# Reshaping a nanobody's interface with MecI

A phenylalanine presents its aromatic ring from a strand of MecI, the bacterial methicillin resistance regulatory protein. Around it, strands, loops and helices form the site addressed here by a nanobody.

Target sequence: MEKELTKVELQLMNVLWDKEAAFVNDILEALPDPKPAYNTVSTFMRILVNKGFVDYKAMGKSHQYFPLVSREAYMDYFLSGVKNTFFRGSFQSMLSFFAKKENLSKKQMDELIALLNENKR

Starting nanobody: QVQLVESGGGLVQAGGSLRLSCAASRRLNKLNAVAWFRQAPGKEREFVAKIEILVGYPTYGDSVKGRFTISRDNAEYLVYLQMDSLKPEDTAVYYCAARREASRSDAASRYDYWGQGTQVTVSS

This is the structural model for those sequences.
Amino acid sequence: MEKELTKVELQLMNVLWDKEAAFVNDILEALPDPKPAYNTVSTFMRILVNKGFVDYKAMGKSHQYFPLVSREAYMDYFLSGVKNTFFRGSFQSMLSFFAKKENLSKKQMDELIALLNENKR
Amino acid sequence: QVQLVESGGGLVQAGGSLRLSCAASRRLNKLNAVAWFRQAPGKEREFVAKIEILVGYPTYGDSVKGRFTISRDNAEYLVYLQMDSLKPEDTAVYYCAARREASRSDAASRYDYWGQGTQVTVSS
């Protein structure tokens, strides 16, 4: 889907979500070593603009990029897709899958269920 | 750069429903969100609801959660606010607003474009 982010795109979006607005150099400073080239990041930012996740303000010779999509909106979209595709829309099935993979104890599982029930109100 | 025009306001009895529309002068795809705010006489402008345009992600103020539903059309020119179970306390001028940048805050100062407002009056 055009609304999905690749691993690299998501890394860049996470930097932008933390900063709210950034120039390419600001993004580079936040990325782990080894850092990509300036032009590589600039190219990915333009890809994100074309995908509708990012826009920019021109500030002299530089562009200040900002997200059009919040972290929360993307997370809701992405996780809903996972739930629907792999778990037939069942949050309980999705939670059970992850609990089984993490080897959660009965106590840890009961604590998660209690927390989730508290949030239903 | 975008003009917003509200419609659908009016007078309604308590317990009734109204549907507000916000029409944009151009497609909303370069905006983070469209929101509804309201202002009752003598009160500050209050956040009601927003919808983030790209994925259609809604957020509601506590006072309207469960009673109001925000949505957008597929062409991304219209945003709707369906208001059910209306109360006299919902009486206000309702404003449509849009913002370019995503923000953690829903304060009115974060919104770049504003409509002129439409009156909603809920009688007891």

Every structure and outcome here comes from a computer model of the interface, not from measurement. Residues are numbered sequentially along each chain, without an antibody numbering scheme.

At the start, the binder's CDR1 loop meets target Asp55 and Leu68. CDR2 lies against the target helix spanning Glu72 to Tyr77, and CDR3 crosses that phenylalanine, Phe66, to reach target Glu20. Each trial alters the best design so far, called the incumbent, and is judged against it.

## Trial 1: A102G and R104Q

Changing CDR3 with A102G and R104Q is predicted to diminish binding sharply. Binder Ala102 makes a backbone hydrogen bond with target Pro67, while binder Arg104 bonds to the backbone of target Trp17 and forms a salt bridge with target Glu20.

The variant cannot be placed reliably, so its contacts are unknown. Glycine's flexibility and the missing charge could each contribute. The starting design stays.

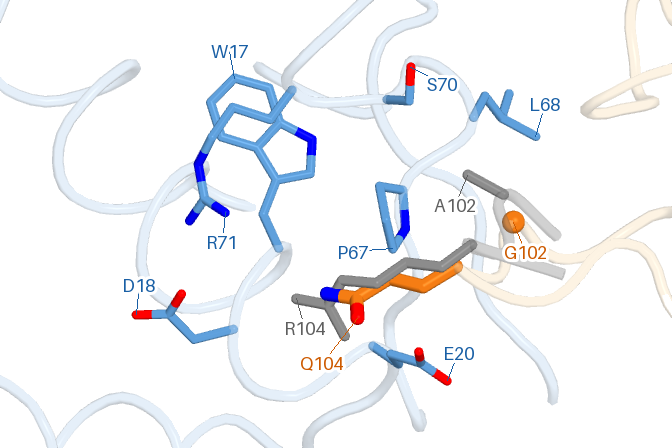
A102G and R104Q near target Trp17, Glu20 and Pro67, with old side chains in gray, new ones in orange and target residues in blue. These views use one predicted model apiece and draw its polar contacts as dashes; the description keeps to bonds found in a majority of the models.

## Trial 2: R100P

R100P, also in CDR3, underperforms in silico and is dropped. Binder Arg100 pairs with target Asp55, hydrogen-bonds to the backbone of target Tyr56 and rests on Phe66. Proline only grazes target Phe66, Pro67 and Leu68, probably because its short, uncharged ring offers neither the reach nor the hydrogen-bond donors of arginine.

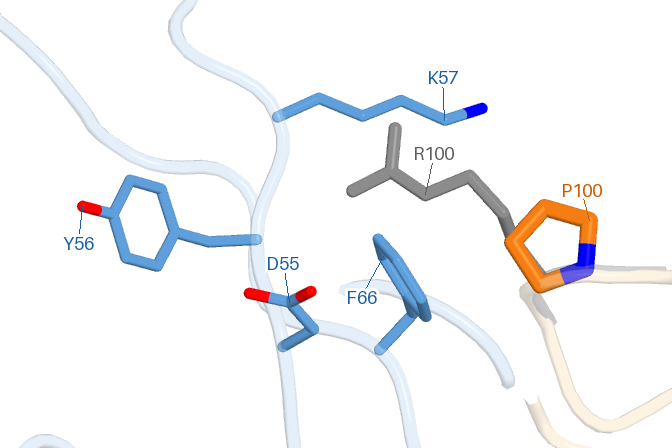
R100P beside target Asp55, Tyr56, Lys57 and Phe66.

## Trial 3: V55I and Y57K

Together, the CDR2 changes V55I and Y57K leave predicted binding about the same. Isoleucine keeps valine's packing against target Ala73 and Tyr77 and adds Val69. Lysine lies along target Glu72, Ala73 and Asp76, as the tyrosine does. A tie can mean that both changes are harmless or that their effects cancel. Neither is kept.

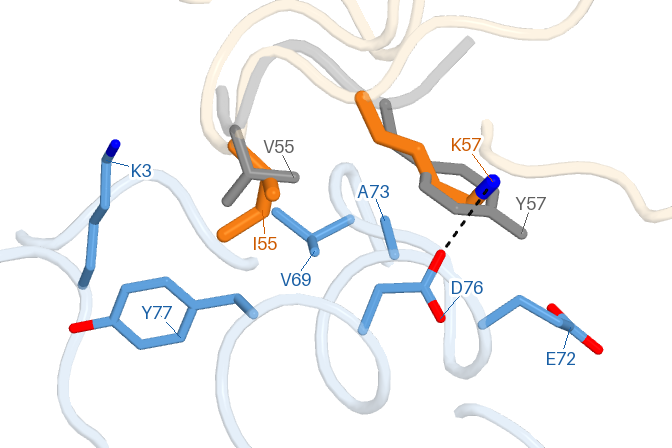
V55I and Y57K against target Val69, Glu72, Ala73, Asp76 and Tyr77.

## Trial 4: N29S

N29S in CDR1 performs on a par with the incumbent in silico. Binder Asn29 only brushes target Leu68, and serine makes no lasting contact. The salt bridge from binder Lys30 to target Asp55 also disappears, suggesting that this pairing contributes little. The incumbent is unchanged.

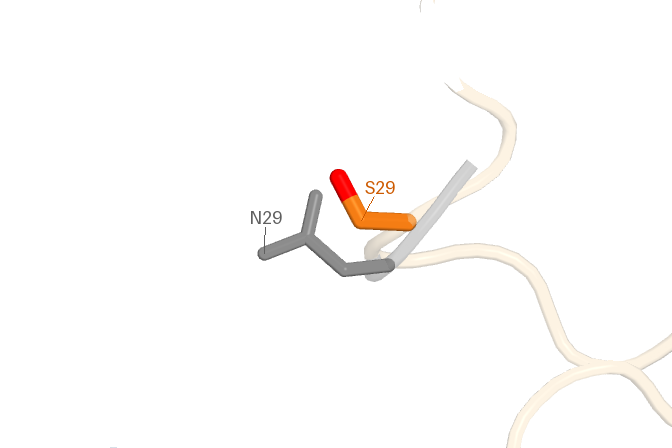
N29S, with no target residue near enough to be drawn.

## Trial 5: Y57K

On its own, Y57K underperforms by a wide margin in silico and is rejected. Lysine gains a salt bridge with target Asp76 and still touches Ala73, but gives up the tyrosine's packing on Glu72 and Asp76. Farther away, binder Arg104 loses its bond to target Trp17.

A new charge pair apparently cannot replace a broad ring lying along the helix. Since the same lysine is tolerated in trial 3, the isoleucine at binder position 55 seems to compensate there.

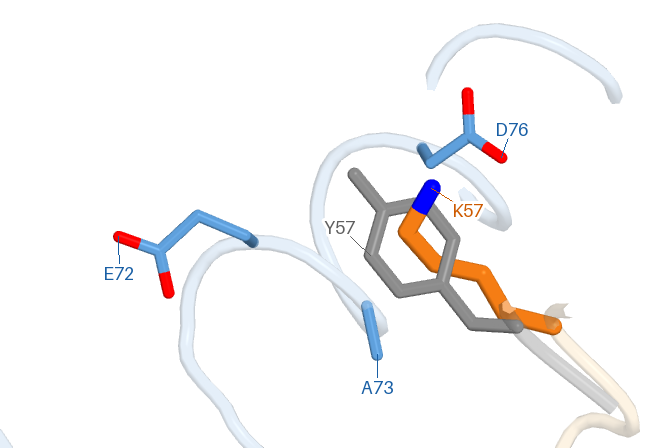
Y57K facing target Glu72, Ala73 and Asp76.

## Trial 6: E101N and R104S

The CDR3 pair E101N and R104S is predicted to boost binding. Binder position 101 stays against target Phe66 but trades a salt bridge with target Lys57 for a hydrogen bond to the Glu20 backbone. An amide can donate such a bond, which a carboxylate cannot.

Binder Ser104 gives up arginine's links to target Trp17 and Glu20, barely reaching the latter, while binder Arg110 takes up a salt bridge with Glu20. Binder Lys30 lets go of target Asp55. The changes cannot be credited separately, and both enter the new incumbent.

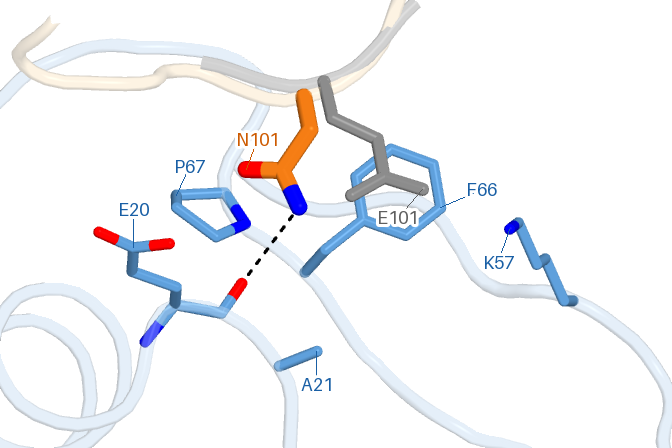
E101N among target Glu20, Lys57 and Phe66.

## Trial 7: N29R and S104R

With N29R and S104R, the design outperforms the incumbent in silico, and both changes carry forward. Binder Arg29 has no stable partner on the target. The restored Arg104 hydrogen-bonds to the backbones of target Trp17 and Asp18, and holds target Glu20 through packing, a salt bridge and a bond from its own backbone.

These contacts make Arg104 the likelier source of the gain, though it is not tested alone. Arginine suits the end of a helix, where free carbonyls here lie beside acidic side chains.

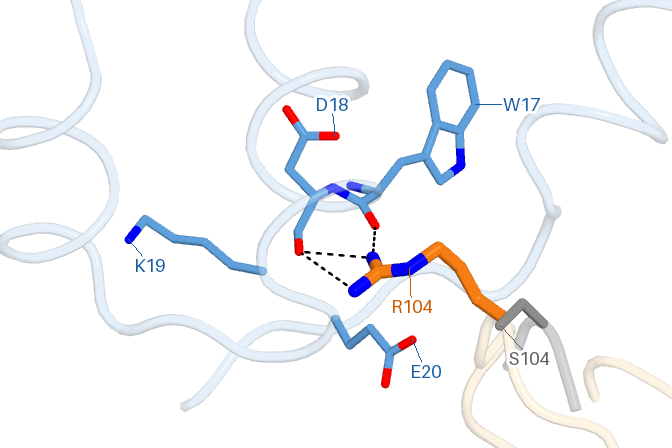
S104R beside target Trp17, Asp18, Lys19 and Glu20.

## Trial 8: N32Y and N101Y

Predicted binding diminishes when N32Y in CDR1 is combined with N101Y in CDR3. Binder Asn32 and Asn101 hydrogen-bond to the backbones of target Leu68 and Glu20, respectively. The tyrosines offer only packing, the first on target Leu68 and Val69 and the second on Phe66.

Binder Arg100 also loses its hold on target Tyr56 and Phe66, although CDR2 gains some packing. The rings appear to be poor substitutes for small, well-placed amides, and both asparagines stay.

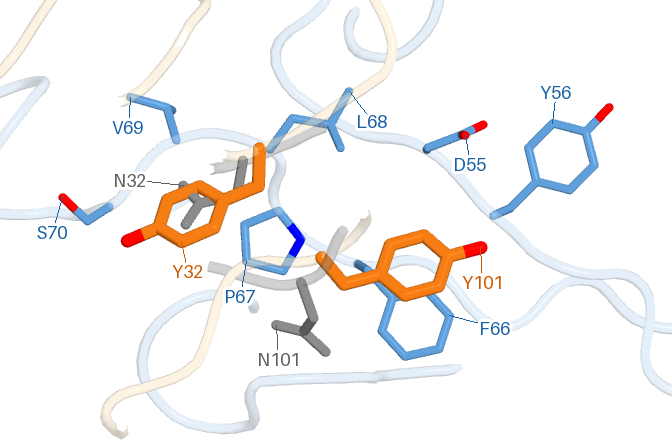
N32Y and N101Y around target Phe66, Leu68 and Val69.

## Trial 9: N101Q

N101Q makes no appreciable difference in silico. Glutamine preserves both the bond to the target's Glu20 backbone and the packing on Phe66, while binder Ala102 slips off target Val69. The amide seems to matter more than the exact length of the side chain. The incumbent keeps Asn101.

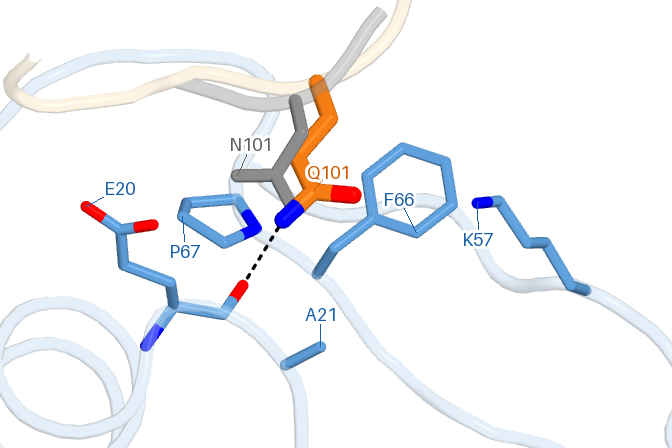
N101Q near target Glu20, Ala21 and Phe66.

## Trial 10: N101R and R104S

The variant carrying N101R and R104S underperforms in silico and is set aside. Binder Arg101 touches target Phe66 but lacks the bond to the Glu20 backbone. Binder Ser104 surrenders the network around target Trp17, Asp18 and Glu20, and binder Ala102 leaves target Val69.

R104S is also part of the gain in trial 6, but there position 101 acquires its backbone bond. Here both positions loosen their grip on target Glu20, which may explain the difference.

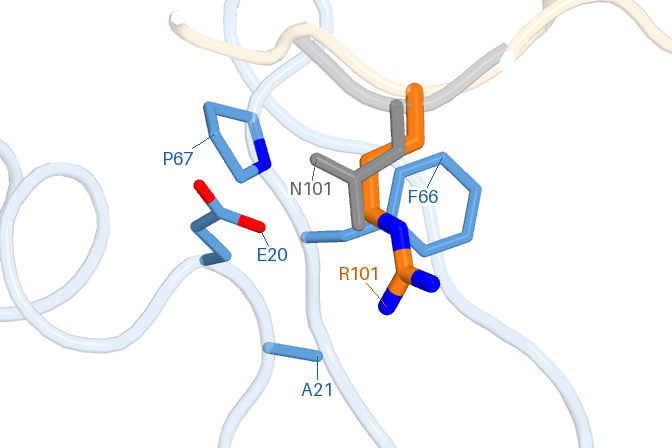
N101R next to target Glu20, Ala21, Phe66 and Pro67.

## Trial 11: A102P

A102P is predicted to diminish binding greatly, so alanine stays. Proline still packs against target Pro67 and Ser70, but the backbone-to-backbone hydrogen bond with Pro67 is gone. Binder Arg100 and Asn101 also lose their bonds to the target backbone.

Proline has no amide hydrogen and restricts the chain's shape, so it plausibly disturbs this whole stretch of CDR3. Extra packing by CDR2 does not make up for it.

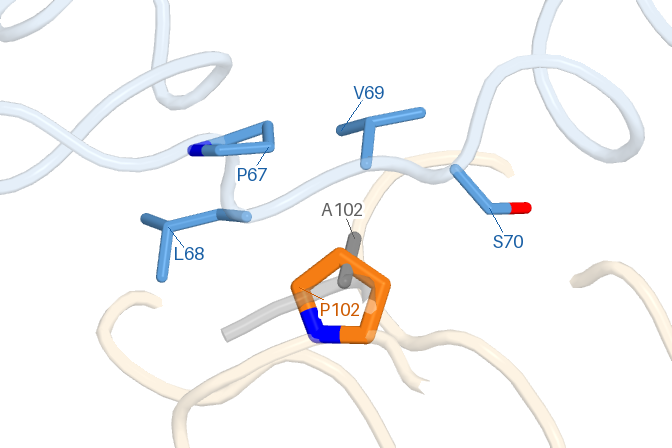
A102P alongside target Pro67, Leu68, Val69 and Ser70.

## Trial 12: R100V and N101F

R100V with N101F underperforms the incumbent in silico. Binder Val100 merely skims target Leu68, abandoning arginine's contacts with Asp55, Tyr56 and Phe66. Binder Phe101 spreads over target Asp55, Lys57, Phe66 and Leu68, but its ring cannot hydrogen-bond to Glu20.

Wider hydrophobic coverage seems a poor exchange for polar bonds on these partly charged strands. Neither change is retained.

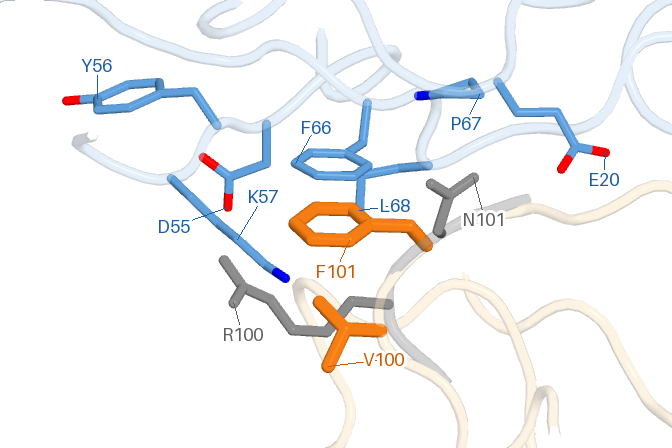
R100V and N101F over target Asp55, Lys57, Phe66 and Leu68.

## Trial 13: N101Q and R110L

Predicted binding holds steady with N101Q and R110L in CDR3. Glutamine behaves as in trial 9, while leucine drops the salt bridge from binder Arg110 to target Glu20 and finds no regular contact. Because N101Q alone is neutral, that bridge looks dispensable, at least while binder Arg104 engages the same glutamate. The incumbent stands.

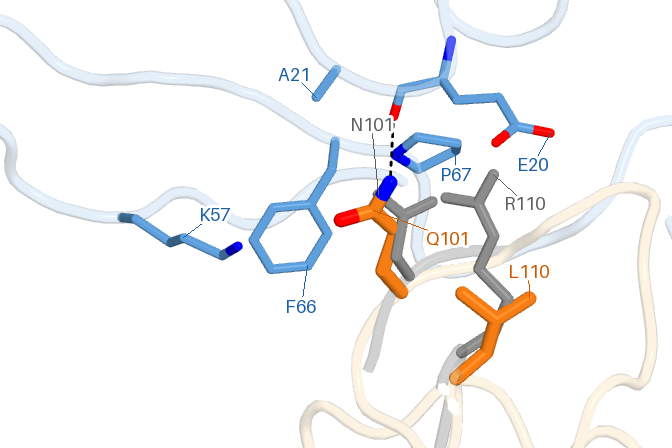
N101Q and R110L with target Glu20, Lys57 and Phe66.

## Trial 14: L54D

In CDR2, L54D underperforms severely in silico and is discarded. The incumbent's Leu54 rests against target Met1 and Val69. No dependable placement emerges for the variant, so the explanation comes from the old contacts alone: aspartate would probably pay heavily to shed water beside these nonpolar side chains.

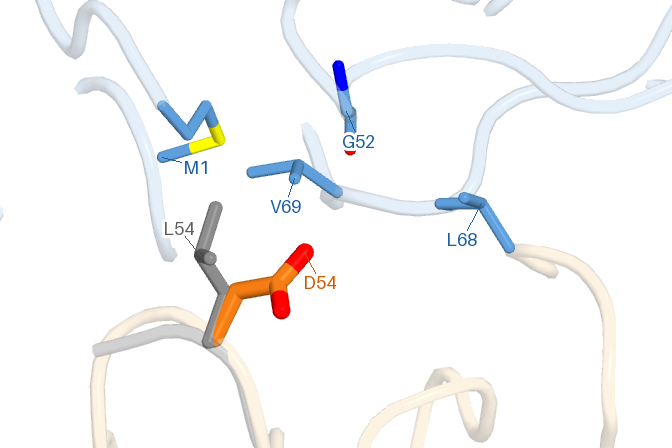
L54D laid onto the earlier design's pose, near target Met1, Gly52, Leu68 and Val69.

## Trial 15: V55L

The CDR2 change V55L is predicted to boost binding and joins the incumbent. By this stage, binder Val55 packs only against target Tyr77. Leucine keeps that contact and extends to target Lys3, Val69, Ala73 and Tyr74. Next door, binder Leu54 shifts from target Met1 to Phe53.

This single change earns the credit. The longer hydrophobic side chain likely fills space between the target's helix and loops that valine leaves open.

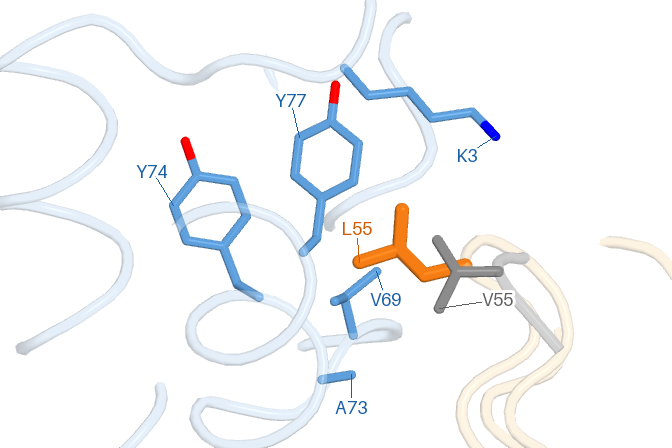
V55L among target Lys3, Val69, Ala73, Tyr74 and Tyr77.

## Trial 16: L55V and Y57S

Combining L55V with Y57S strongly diminishes predicted binding. Binder Val55 retains only target Ala73, and binder Ser57 hardly reaches target Asp76. Binder Glu52 and Arg104 also lose bonds to the backbones of target Ser70 and Trp17, respectively.

Shrinking both side chains probably leaves CDR2 poorly seated on the helix. Earlier incumbents carry valine, which hints that serine adds to the damage. Neither change is kept.

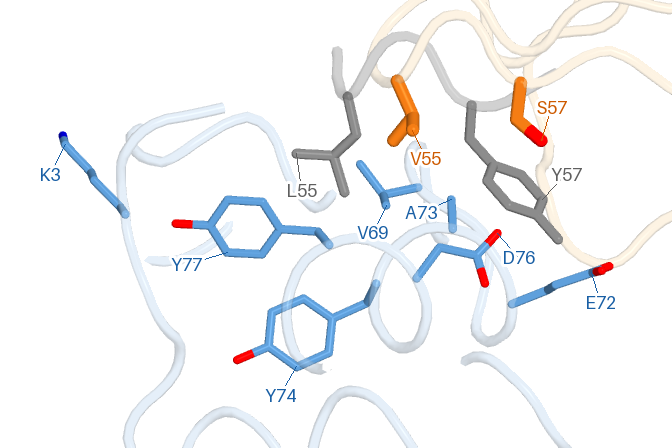
L55V and Y57S opposite target Glu72, Ala73, Asp76 and Tyr77.

## Trial 17: L55G and Y57N

A design with L55G and Y57N underperforms heavily in silico, leaving the incumbent in place. Binder Leu55 and Tyr57 together cover the target helix from Glu72 to Tyr77. The variant's position is too uncertain to assign contacts, but glycine and a small polar amide presumably cannot supply that packing surface.

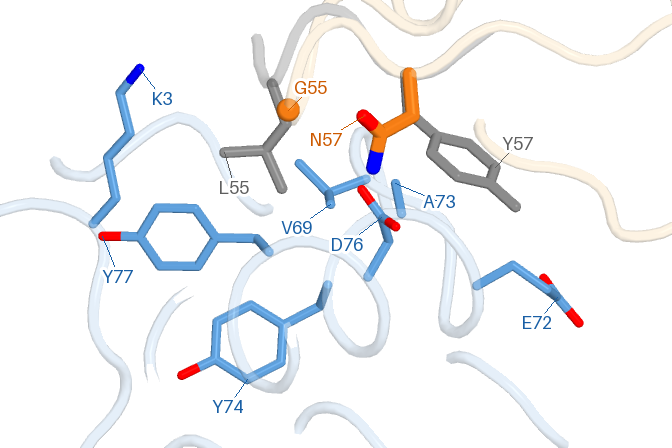
L55G and Y57N laid onto the earlier design's pose, beside target Val69, Ala73, Asp76 and Tyr77.

## The resulting design

The best design is the one from trial 15. It differs from the start by N29R, V55L and E101N, and far outperforms it in silico, with a confidently predicted interface.

Final nanobody: QVQLVESGGGLVQAGGSLRLSCAASRRLRKLNAVAWFRQAPGKEREFVAKIEILLGYPTYGDSVKGRFTISRDNAEYLVYLQMDSLKPEDTAVYYCAARRNASRSDAASRYDYWGQGTQVTVSS

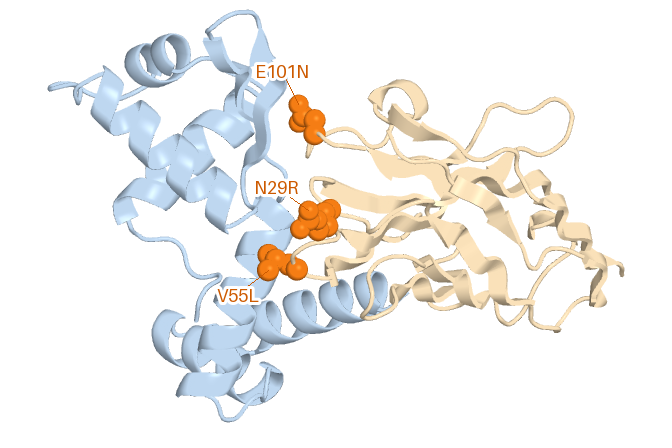
The whole final complex, with the target in pale blue, the binder in pale orange and side chains that differ from the start as orange spheres.

## What MecI wants from a binder

In CDR2, the predictions favor substantial hydrophobic side chains: leucine at position 54 against target Phe53 and Val69, leucine at 55 reaching target Tyr74 and Tyr77, and tyrosine at 57 along the helix. They disfavor aspartate at 54 and shrinking 55 and 57 together. Lysine at 57 is tolerated only alongside isoleucine at 55.

In CDR3, they favor polar bonds, especially to the target backbone. That means arginine at 100 for target Asp55, asparagine or glutamine at 101 for target Glu20, alanine at 102 against target Pro67, and arginine at 104 for target Trp17, Asp18 and Glu20. Proline at 100 or 102 is best avoided. Aromatic residues and arginine at 101 also look unfavorable, though each is tested only with a second change.

Binder Asn32 and Glu52 add hydrogen bonds to the target loop at Leu68 and Ser70, but neither is tested alone. Binder positions 29 and 110 appear more forgiving. Overall, the predictions favor snug packing on the helix and intact backbone hydrogen bonds over simply adding salt bridges.